Side-chain changes in a minibinder against a bacterial GCN5-related N-acetyltransferase

The site on this bacterial GCN5-related N-acetyltransferase poses a mixed chemical problem: a binder must satisfy the backbone hydrogen-bonding groups of exposed strands while covering nonpolar helix surfaces bordered by lysines. The starting design, a 92-residue minibinder, meets it with a strand, several helices and their connecting loops.

Target sequence: MLPTIRKATTGDISQIVDFQMNMALETERLELNRDILTAGVTNVLTGDRGASYYMAEIEGTLAGMLMITLEWSDWRNGWVWWIQSVYTRPEFRGKGLYKMLYSHIVNLAEKSEEVSGIRLYVDKTNTSAQKVYKTLGMNGDHYLVYEWMKG

Starting binder: GIDFSGLTDEDRAKILEIMRAAEAAYSDESSGSGYVVYDAPNLTSAKLAELYEEKGLSDVAADVWENIIFDVIFSPPATSEEIWDEALDELQ

Predicted starting complex, target first:
Amino acid sequence: MLPTIRKATTGDISQIVDFQMNMALETERLELNRDILTAGVTNVLTGDRGASYYMAEIEGTLAGMLMITLEWSDWRNGWVWWIQSVYTRPEFRGKGLYKMLYSHIVNLAEKSEEVSGIRLYVDKTNTSAQKVYKTLGMNGDHYLVYEWMKG
Amino acid sequence: GIDFSGLTDEDRAKILEIMRAAEAAYSDESSGSGYVVYDAPNLTSAKLAELYEEKGLSDVAADVWENIIFDVIFSPPATSEEIWDEALDELQ
């Protein structure tokens, strides 16, 4: 059965929270605060926070998700979409879900006159992803990311 | 895992060539914390199709390659390395 991709609704809150918790543990060895995360996800789905989630669904089972956030580029007079959280359940990997989630976002972006591009971060330790980008002729910028987090 | 069963010997050789060229071109930088920012202009369906025509990939080979690259790109680093290495072993 082919997966379907759809924009998230408030009915997806608990599953999005579970996916984000699992992704953070898997990628960062970080246990997120569930209450804070639930409030954050709820705010995205019920307000205007410049973010959206897209869900991959197979026969009524949520198999994965992708989150985007928006950045306005005055240089380009347009939006840049950042792909932030991308997660598929381990049992659904190797089945093209990442491709389908990404292709859905690209298709939406291409239809919008106001979107100038898509960006993403690649962890410097993910050497295999960097090899893939080289096969595609892509060059990364050499910016360092520095953070100060309140709290 | 990724399904390689539909590939001909020619398909396998072409995918393997792409992967080995990427490894040869990759800088052997030491590990470090941080992120690199990529604009994603070449991951469109049209751009990928142009690349596949240039390399002469069959439809089956292109599908397998796309499953490899998207799973590698969007998986955690250790999983991405596992996917990449298992594909190399399978295609050799």
């Amino acid at each position: 059965m082919l997966p379907t991709i759809r924009k998230a609704t408030t009915g997806d809150i608990s599953q999005i929270v579970d996916f984000q918790m699992n992704m953070a543990l898997e990628t960062e060895r970080l246990e997120l605060n569930r209450d804070i995360l639930t409030a954050g996800v709820t705010n995205v789905l019920t307000g205007d926070r410049g973010a959206s989630y897209y869900m991959a669904e197979i026969e009524g089972t949520l198999a994965g998700m992708l989150m985007i956030t928006l950045e306005w580029s005055d240089w380009r007079n347009g939006w840049v979409w950042w792909i932030q959280s991308v997660y598929t359940r381990p049992e659904f990997r190797g089945k093209g879900l990442y491709k389908m989630l990404y292709s859905h976002i690209v298709n939406l972006a291409e239809k919008s006159e106001e979107v100038s591009g898509i960006r993403l971060y690649v962890d410097k330790t993910n050497t295999s992803a960097q090899k893939v980008y080289k096969t595609l002729g892509m060059n990364g910028d050499h910016y360092l990311v520095y953070e100060w987090m309140k709290g | 895992g990724i399904d390689f069963s539909g590939l001909t010997d020619e398909d396998r050789a072409k995918i393997l060539e792409i992967m080995r060229a990427a490894e040869a071109a990759y800088s052997d930088e030491s590990s470090g914390s941080g992120y690199v920012v990529y604009d994603a202009p070449n991951l469109t369906s049209a751009k990928l199709a142009e690349l596949y025509e240039e390399k002469g990939l069959s439809d089956v080979a292109a599908d397998v390659w796309e499953n490899i690259i998207f799973d590698v790109i969007f998986s955690p680093p250790a999983t991405s390395e596992e996917i990449w290495d298992e594909a190399l072993d399978e295609l050799q």

All structures here are predicted, and every binding outcome is inferred from them without measurement. Each variant is made from and compared with the template, the best design so far. Changed residues always belong to the binder, and their contact partners to the target.

Variant 1 combines p.Asp39Asn and p.Pro41Phe. Asp39 forms a salt bridge with target Arg119, and Pro41 grazes Met138. What the pair produces is essentially unaltered predicted binding, so the template stays. Asn39 loses the bridge while Phe41 settles against target Ile118, and the two effects may cancel.

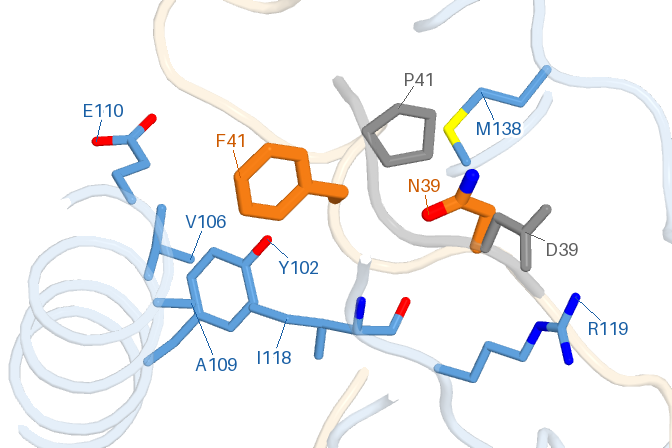
p.Asp39Asn and p.Pro41Phe near target Ile118, Arg119 and Met138, with old side chains gray, new ones orange and target residues blue. Here and below, any dashes link polar atoms that lie close in one sampled model; some don't hold up in repeat predictions, and the text doesn't count them.

Variant 2 carries p.Phe70Met, p.Asp71Pro and p.Phe74Leu. Both helical phenylalanines lie against target Tyr98 and Tyr102, and Asp71 hydrogen-bonds to the Gly94 backbone. The computed call is far worse. No reliable pose emerges. Proline may disrupt the helix, although its effect cannot be separated from the loss of the rings.

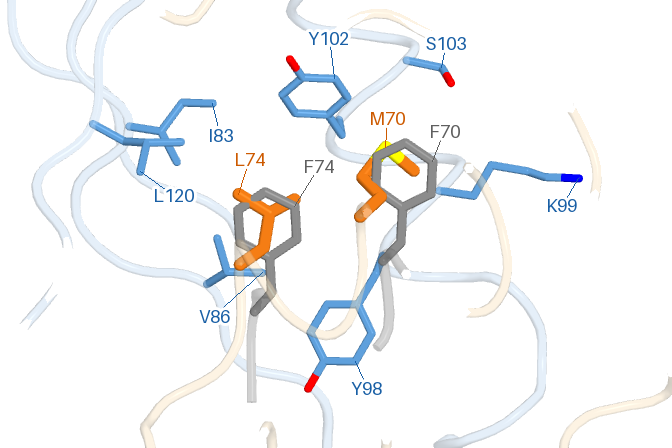
p.Phe70Met and p.Phe74Leu beside target Tyr98, Lys99 and Tyr102.

Variant 3 examines p.Ala40Leu and p.Ile69Met. Ala40, just past the binder strand, touches target Ile118 and hydrogen-bonds to Tyr102; Ile69 rests on Val132. Predicted binding is enhanced, and this variant becomes the template. Leu40 packs among target Tyr102, Ile118, Leu120 and Tyr133, while Met69 additionally reaches Leu136. Both probably fill nonpolar space better.

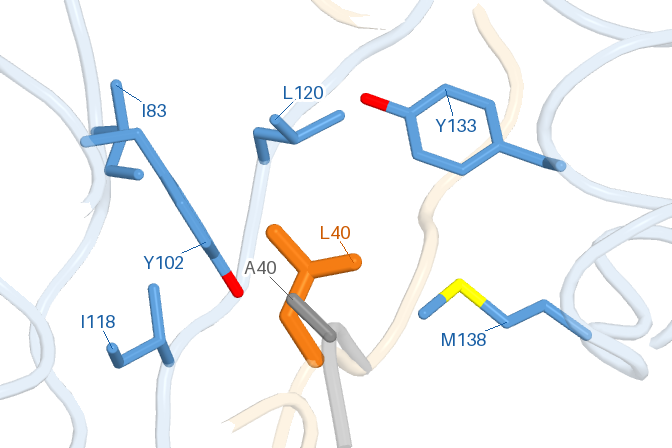
p.Ala40Leu among target Tyr102, Ile118, Leu120 and Tyr133.

Variant 4 introduces p.Ile73Asn and p.Ser80Gln. Ile73 sits against target Ala129, Val132 and Tyr133, and Ser80 hydrogen-bonds to Asn126. With these changes, the complex is expected to form far less readily. The binder cannot be placed with confidence, possibly because a polar amide fits poorly where isoleucine covers nonpolar surface.

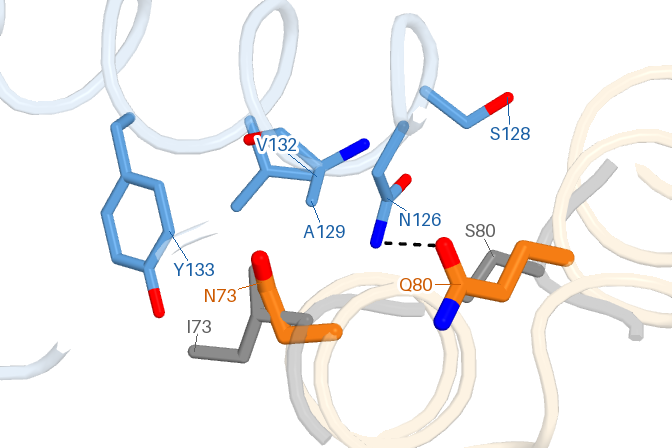
p.Ile73Asn and p.Ser80Gln near target Asn126, Val132 and Tyr133.

Variant 5 combines p.Ala22Thr, p.Thr44Arg and p.Ile73Leu. Ala22 touches target Lys131, Thr44 skims Val106 and Glu110, and Ile73 covers the patch around Val132. Predicted affinity probably sinks far below the template's. Again the pose is uncertain. Position 73 may need isoleucine's shape as well as its hydrophobicity, but neither variant changes it alone.

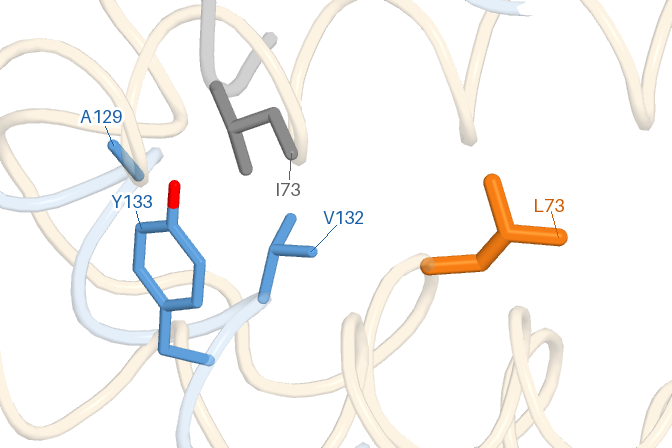
p.Ile73Leu, overlaid on the earlier design's pose, beside target Ala129, Val132 and Tyr133.

Variant 6 carries p.Gly32Asn and p.Pro77Asp. Gly32 lies at the margin near target Lys124, and Pro77 rests on Asp123 and Asn126. With both in place, the binder underperforms the template in prediction. Asp77 hydrogen-bonds to target Thr125 and Asn126 but brings its negative charge close to Asp123, and repulsion may outweigh the new bonds.

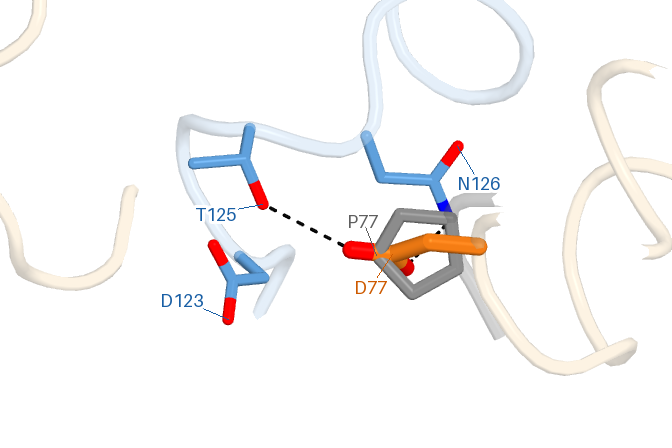
p.Pro77Asp beside target Asp123, Thr125 and Asn126.

Variant 7 pairs p.Glu23Trp with p.Ser33Glu. Glu23 lies against target Lys131, and Ser33 brushes Lys124. The pair produces weaker predicted binding. Each new residue keeps the same partner, so the contacts offer little explanation, though tryptophan may complement the lysine less well than glutamate does.

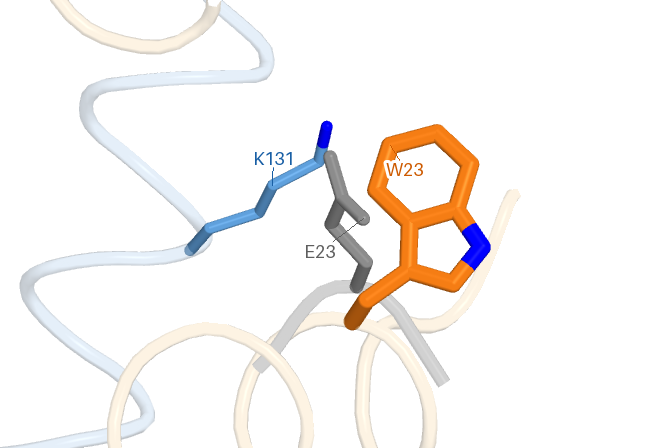
p.Glu23Trp beside target Lys131.

Variant 8 introduces p.Leu40Ile and p.Ser75Ile. Leu40 occupies the pocket around target Ile118, and the Ser75 backbone hydrogen-bonds to Asn126. The computed call is far worse. No dependable pose is found. Branching close to the backbone could spoil the pocket fit at 40 or strain the loop at 75.

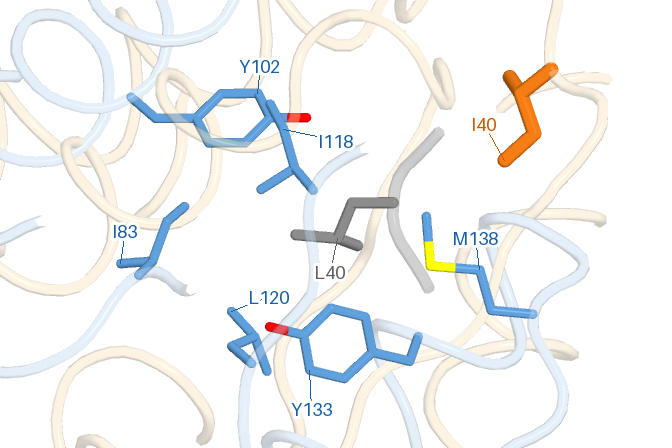
p.Leu40Ile, overlaid on the earlier design's pose, among target Tyr102, Ile118, Leu120 and Tyr133.

Variant 9 examines p.Ser30Glu and p.Val37Lys. Ser30 grazes target Lys124, while the strand residue Val37 contacts Trp82, Arg119 and Tyr121. Modelled binding is enhanced, and both changes enter the template. Glu30 forms a salt bridge with target Lys134 and touches His142. Lys37 keeps the old contacts, pairs with Asp141 through both charge and backbone, and hydrogen-bonds to Tyr143, whose backbone now bonds to binder Tyr35. This broader strand pairing probably offsets the like charge of nearby target Arg119.

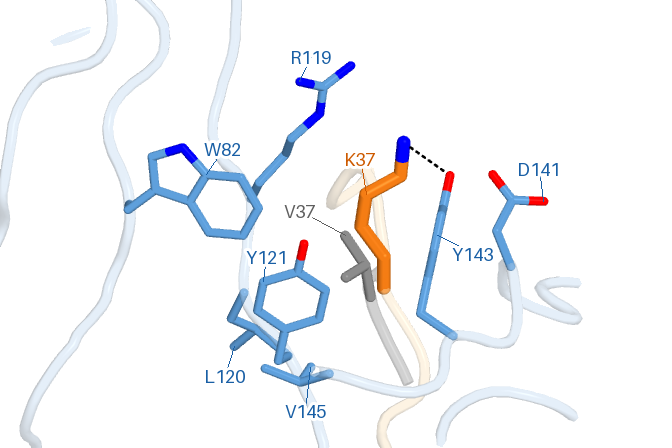
p.Val37Lys among target Trp82, Arg119, Tyr121, Asp141 and Tyr143.

Variant 10 combines p.Glu23Asp and p.Leu51Phe, whose original residues rest on target Lys131 and Leu136, respectively. The complex is expected to form less readily. Asp23 makes a salt bridge with Lys131 and Phe51 still touches Leu136. These contacts do not explain the decline, although glutamate's longer chain may pack better along the lysine.

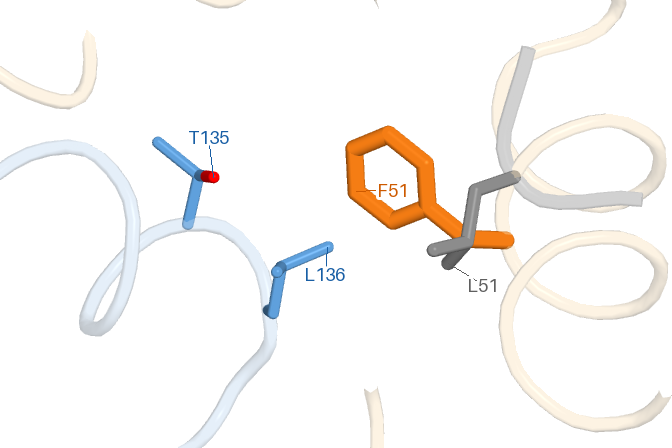
p.Leu51Phe beside target Thr135 and Leu136.

Variant 11 carries p.Tyr26Arg and p.Pro76Ala. Tyr26 spreads over target Thr127, Gln130, Lys131 and Lys134, and Pro76 touches target Glu26 and Thr27. Computed affinity probably falls below the template's. Arg26 only skims Lys134, and Ala76 retains Thr27 alone. Trading a well-packed ring for a positive charge beside lysines is the likelier cost.

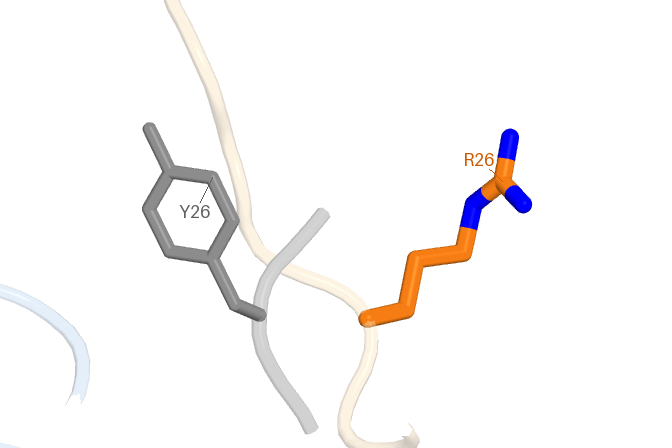
p.Tyr26Arg, with the old binder overlaid on the new pose and no target residue near enough to draw.

Variant 12 pairs p.Ser33Glu with p.Pro76Gly. Ser33 lightly contacts target Lys124 and Leu144, and Pro76 lies against Glu26 and Thr27. With these in place, the binder is predicted to outperform the template, and replaces it. Glu33 packs against target Leu144, while Gly76 makes little contact and binder Lys37 loses its salt bridge. The added packing or a more flexible loop may account for the gain.

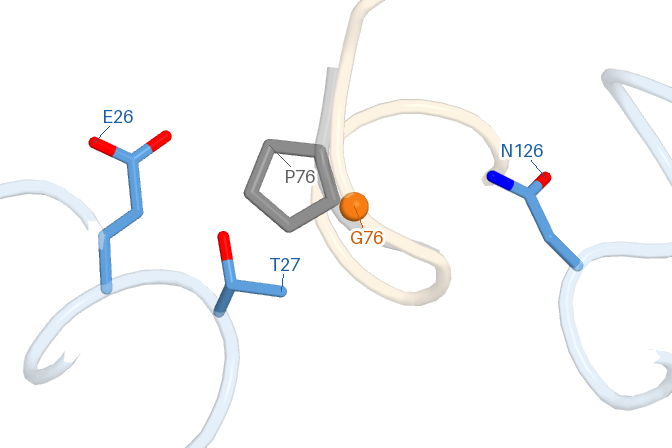
p.Pro76Gly near target Glu26, Thr27 and Asn126.

Variant 13 introduces p.Pro41Glu, p.Ser45Pro and p.Leu51Phe. Pro41 touches target Met138 and hydrogen-bonds through its backbone to Tyr102; Ser45 and Leu51 graze Lys99 and Leu136, respectively. Together the changes produce tighter predicted binding and are carried forward. Phe51 covers target Thr135 and Leu136, while Glu41 and Pro45 remain peripheral. Phe51 also appears in the weaker variant 10, so any benefit from it may depend on its companions.

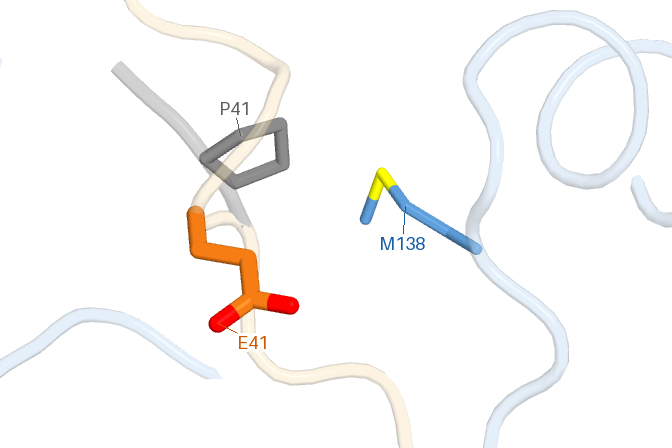
p.Pro41Glu near target Met138.

Variant 14 combines p.Glu30Lys, p.Asp39Glu and p.Ser80Glu. Glu30 and Asp39 form salt bridges with target Lys134 and Arg119, respectively, and Ser80 hydrogen-bonds to Asn126. The computed call is far worse. Both new glutamates preserve their positions' interactions, but Lys30 has no stable partner, pointing to the charge reversal near target Lys134 as the likely cause.

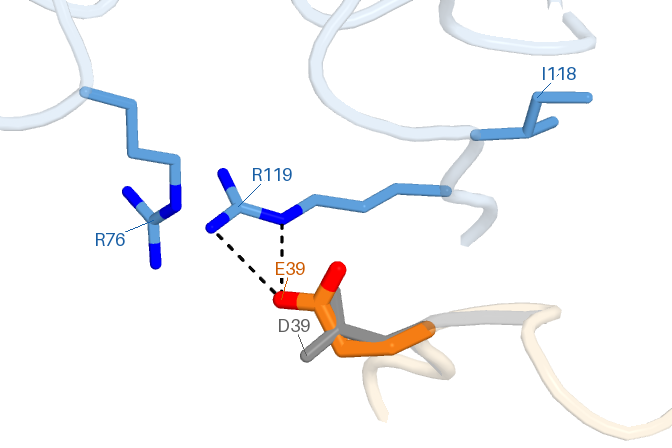
p.Asp39Glu near target Arg76, Ile118 and Arg119.

Variant 15 examines p.Gly1Gln and p.Phe74Val. Gly1 brushes target Arg93 and Gly94, and Phe74 contacts Ile83, Val86, Tyr98 and Tyr102. Predicted binding is largely unaffected, and the template stays. Gln1 remains marginal and Val74 keeps only Val86 and Tyr98. Binder Ile73 now also reaches target Tyr98, perhaps compensating for the missing ring.

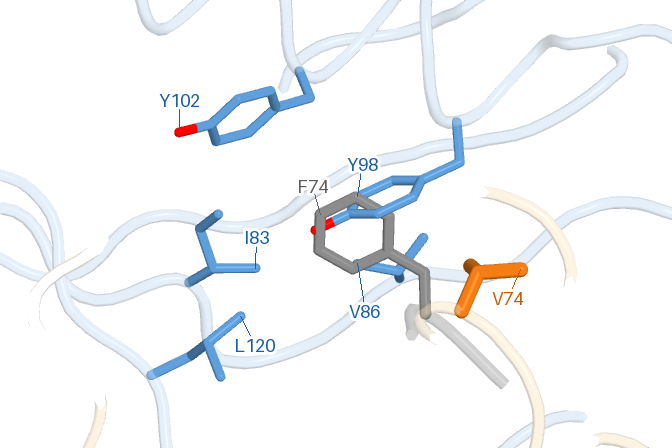
p.Phe74Val among target Ile83, Val86, Tyr98 and Tyr102.

Variant 16 pairs p.Trp65Tyr with p.Glu81Asp, both at helical positions making only slight contact, with target Thr135 and Ser128 respectively. The complex is expected to form about as readily, and neither change is kept. Each new residue hydrogen-bonds to its partner, but such bonds at the rim may do little more than replace water.

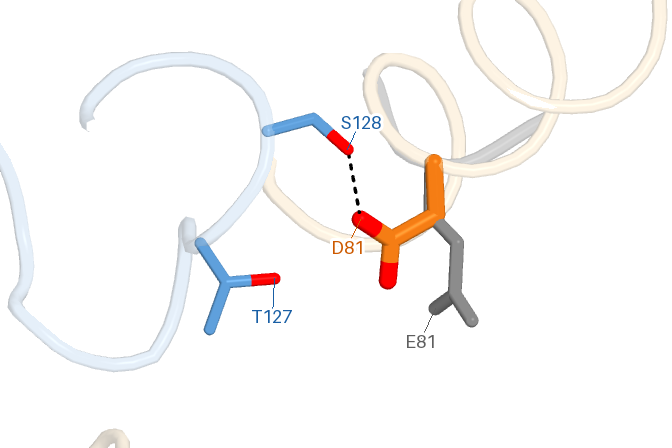
p.Glu81Asp beside target Thr127 and Ser128.

Variant 17 carries p.Tyr35Glu and p.Val36Tyr in the binder strand. Tyr35 packs on target Tyr121, Val122, Asp123 and Val145, and Val36 pairs with the Val122 backbone. Predicted affinity probably sinks far below the template's. Neither new residue holds a lasting contact. A charge replacing the ring, or excess bulk at 36, may undo the strand pairing.

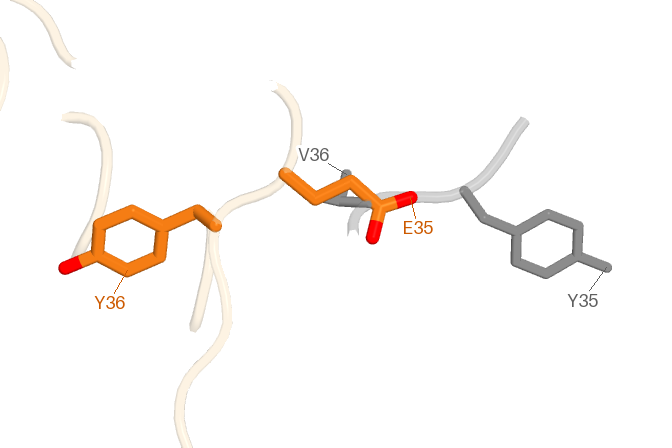
p.Tyr35Glu and p.Val36Tyr, with the old binder overlaid on the new pose and no target residue near enough to draw.

The best design overall is variant 13, which has a confidently modelled interface and is predicted to bind far better than the starting design. It accumulates p.Ser30Glu, p.Ser33Glu, p.Val37Lys, p.Ala40Leu, p.Pro41Glu, p.Ser45Pro, p.Leu51Phe, p.Ile69Met and p.Pro76Gly.

Final binder: GIDFSGLTDEDRAKILEIMRAAEAAYSDEESGEGYVKYDLENLTPAKLAEFYEEKGLSDVAADVWENIMFDVIFSGPATSEEIWDEALDELQ

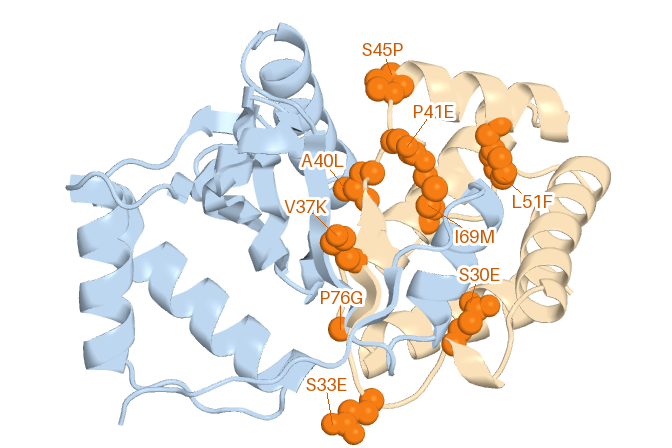
The final complex, with the target pale blue, the binder pale orange and side chains that differ from the start as orange spheres.

The predictions favor a binder strand that pairs with target Leu120 and Val122 on one side and Asp141 and Tyr143 on the other, presenting an aromatic ring at 35, a compact valine at 36 and a long lysine at 37. They favor nonpolar coverage by binder Leu40 in the Ile118 pocket, and by Phe51, Met69 and Ile73 along the target helix bearing Val132 and Leu136. The lysines of that helix suit binder Glu23, Tyr26 and Glu30. Binder position 74 appears to tolerate a smaller hydrophobic residue, and extra hydrogen bonds at the rim bring no evident gain.

Because changes come in groups, individual assignments remain inferences. With that caveat, the predictions disfavor positive charge at binder positions 26 and 30, an acid at 77 beside target Asp123, proline within the helix at 71, and replacement of Tyr35, Val36, Leu40 or Ile73, even by an isomer at the latter two.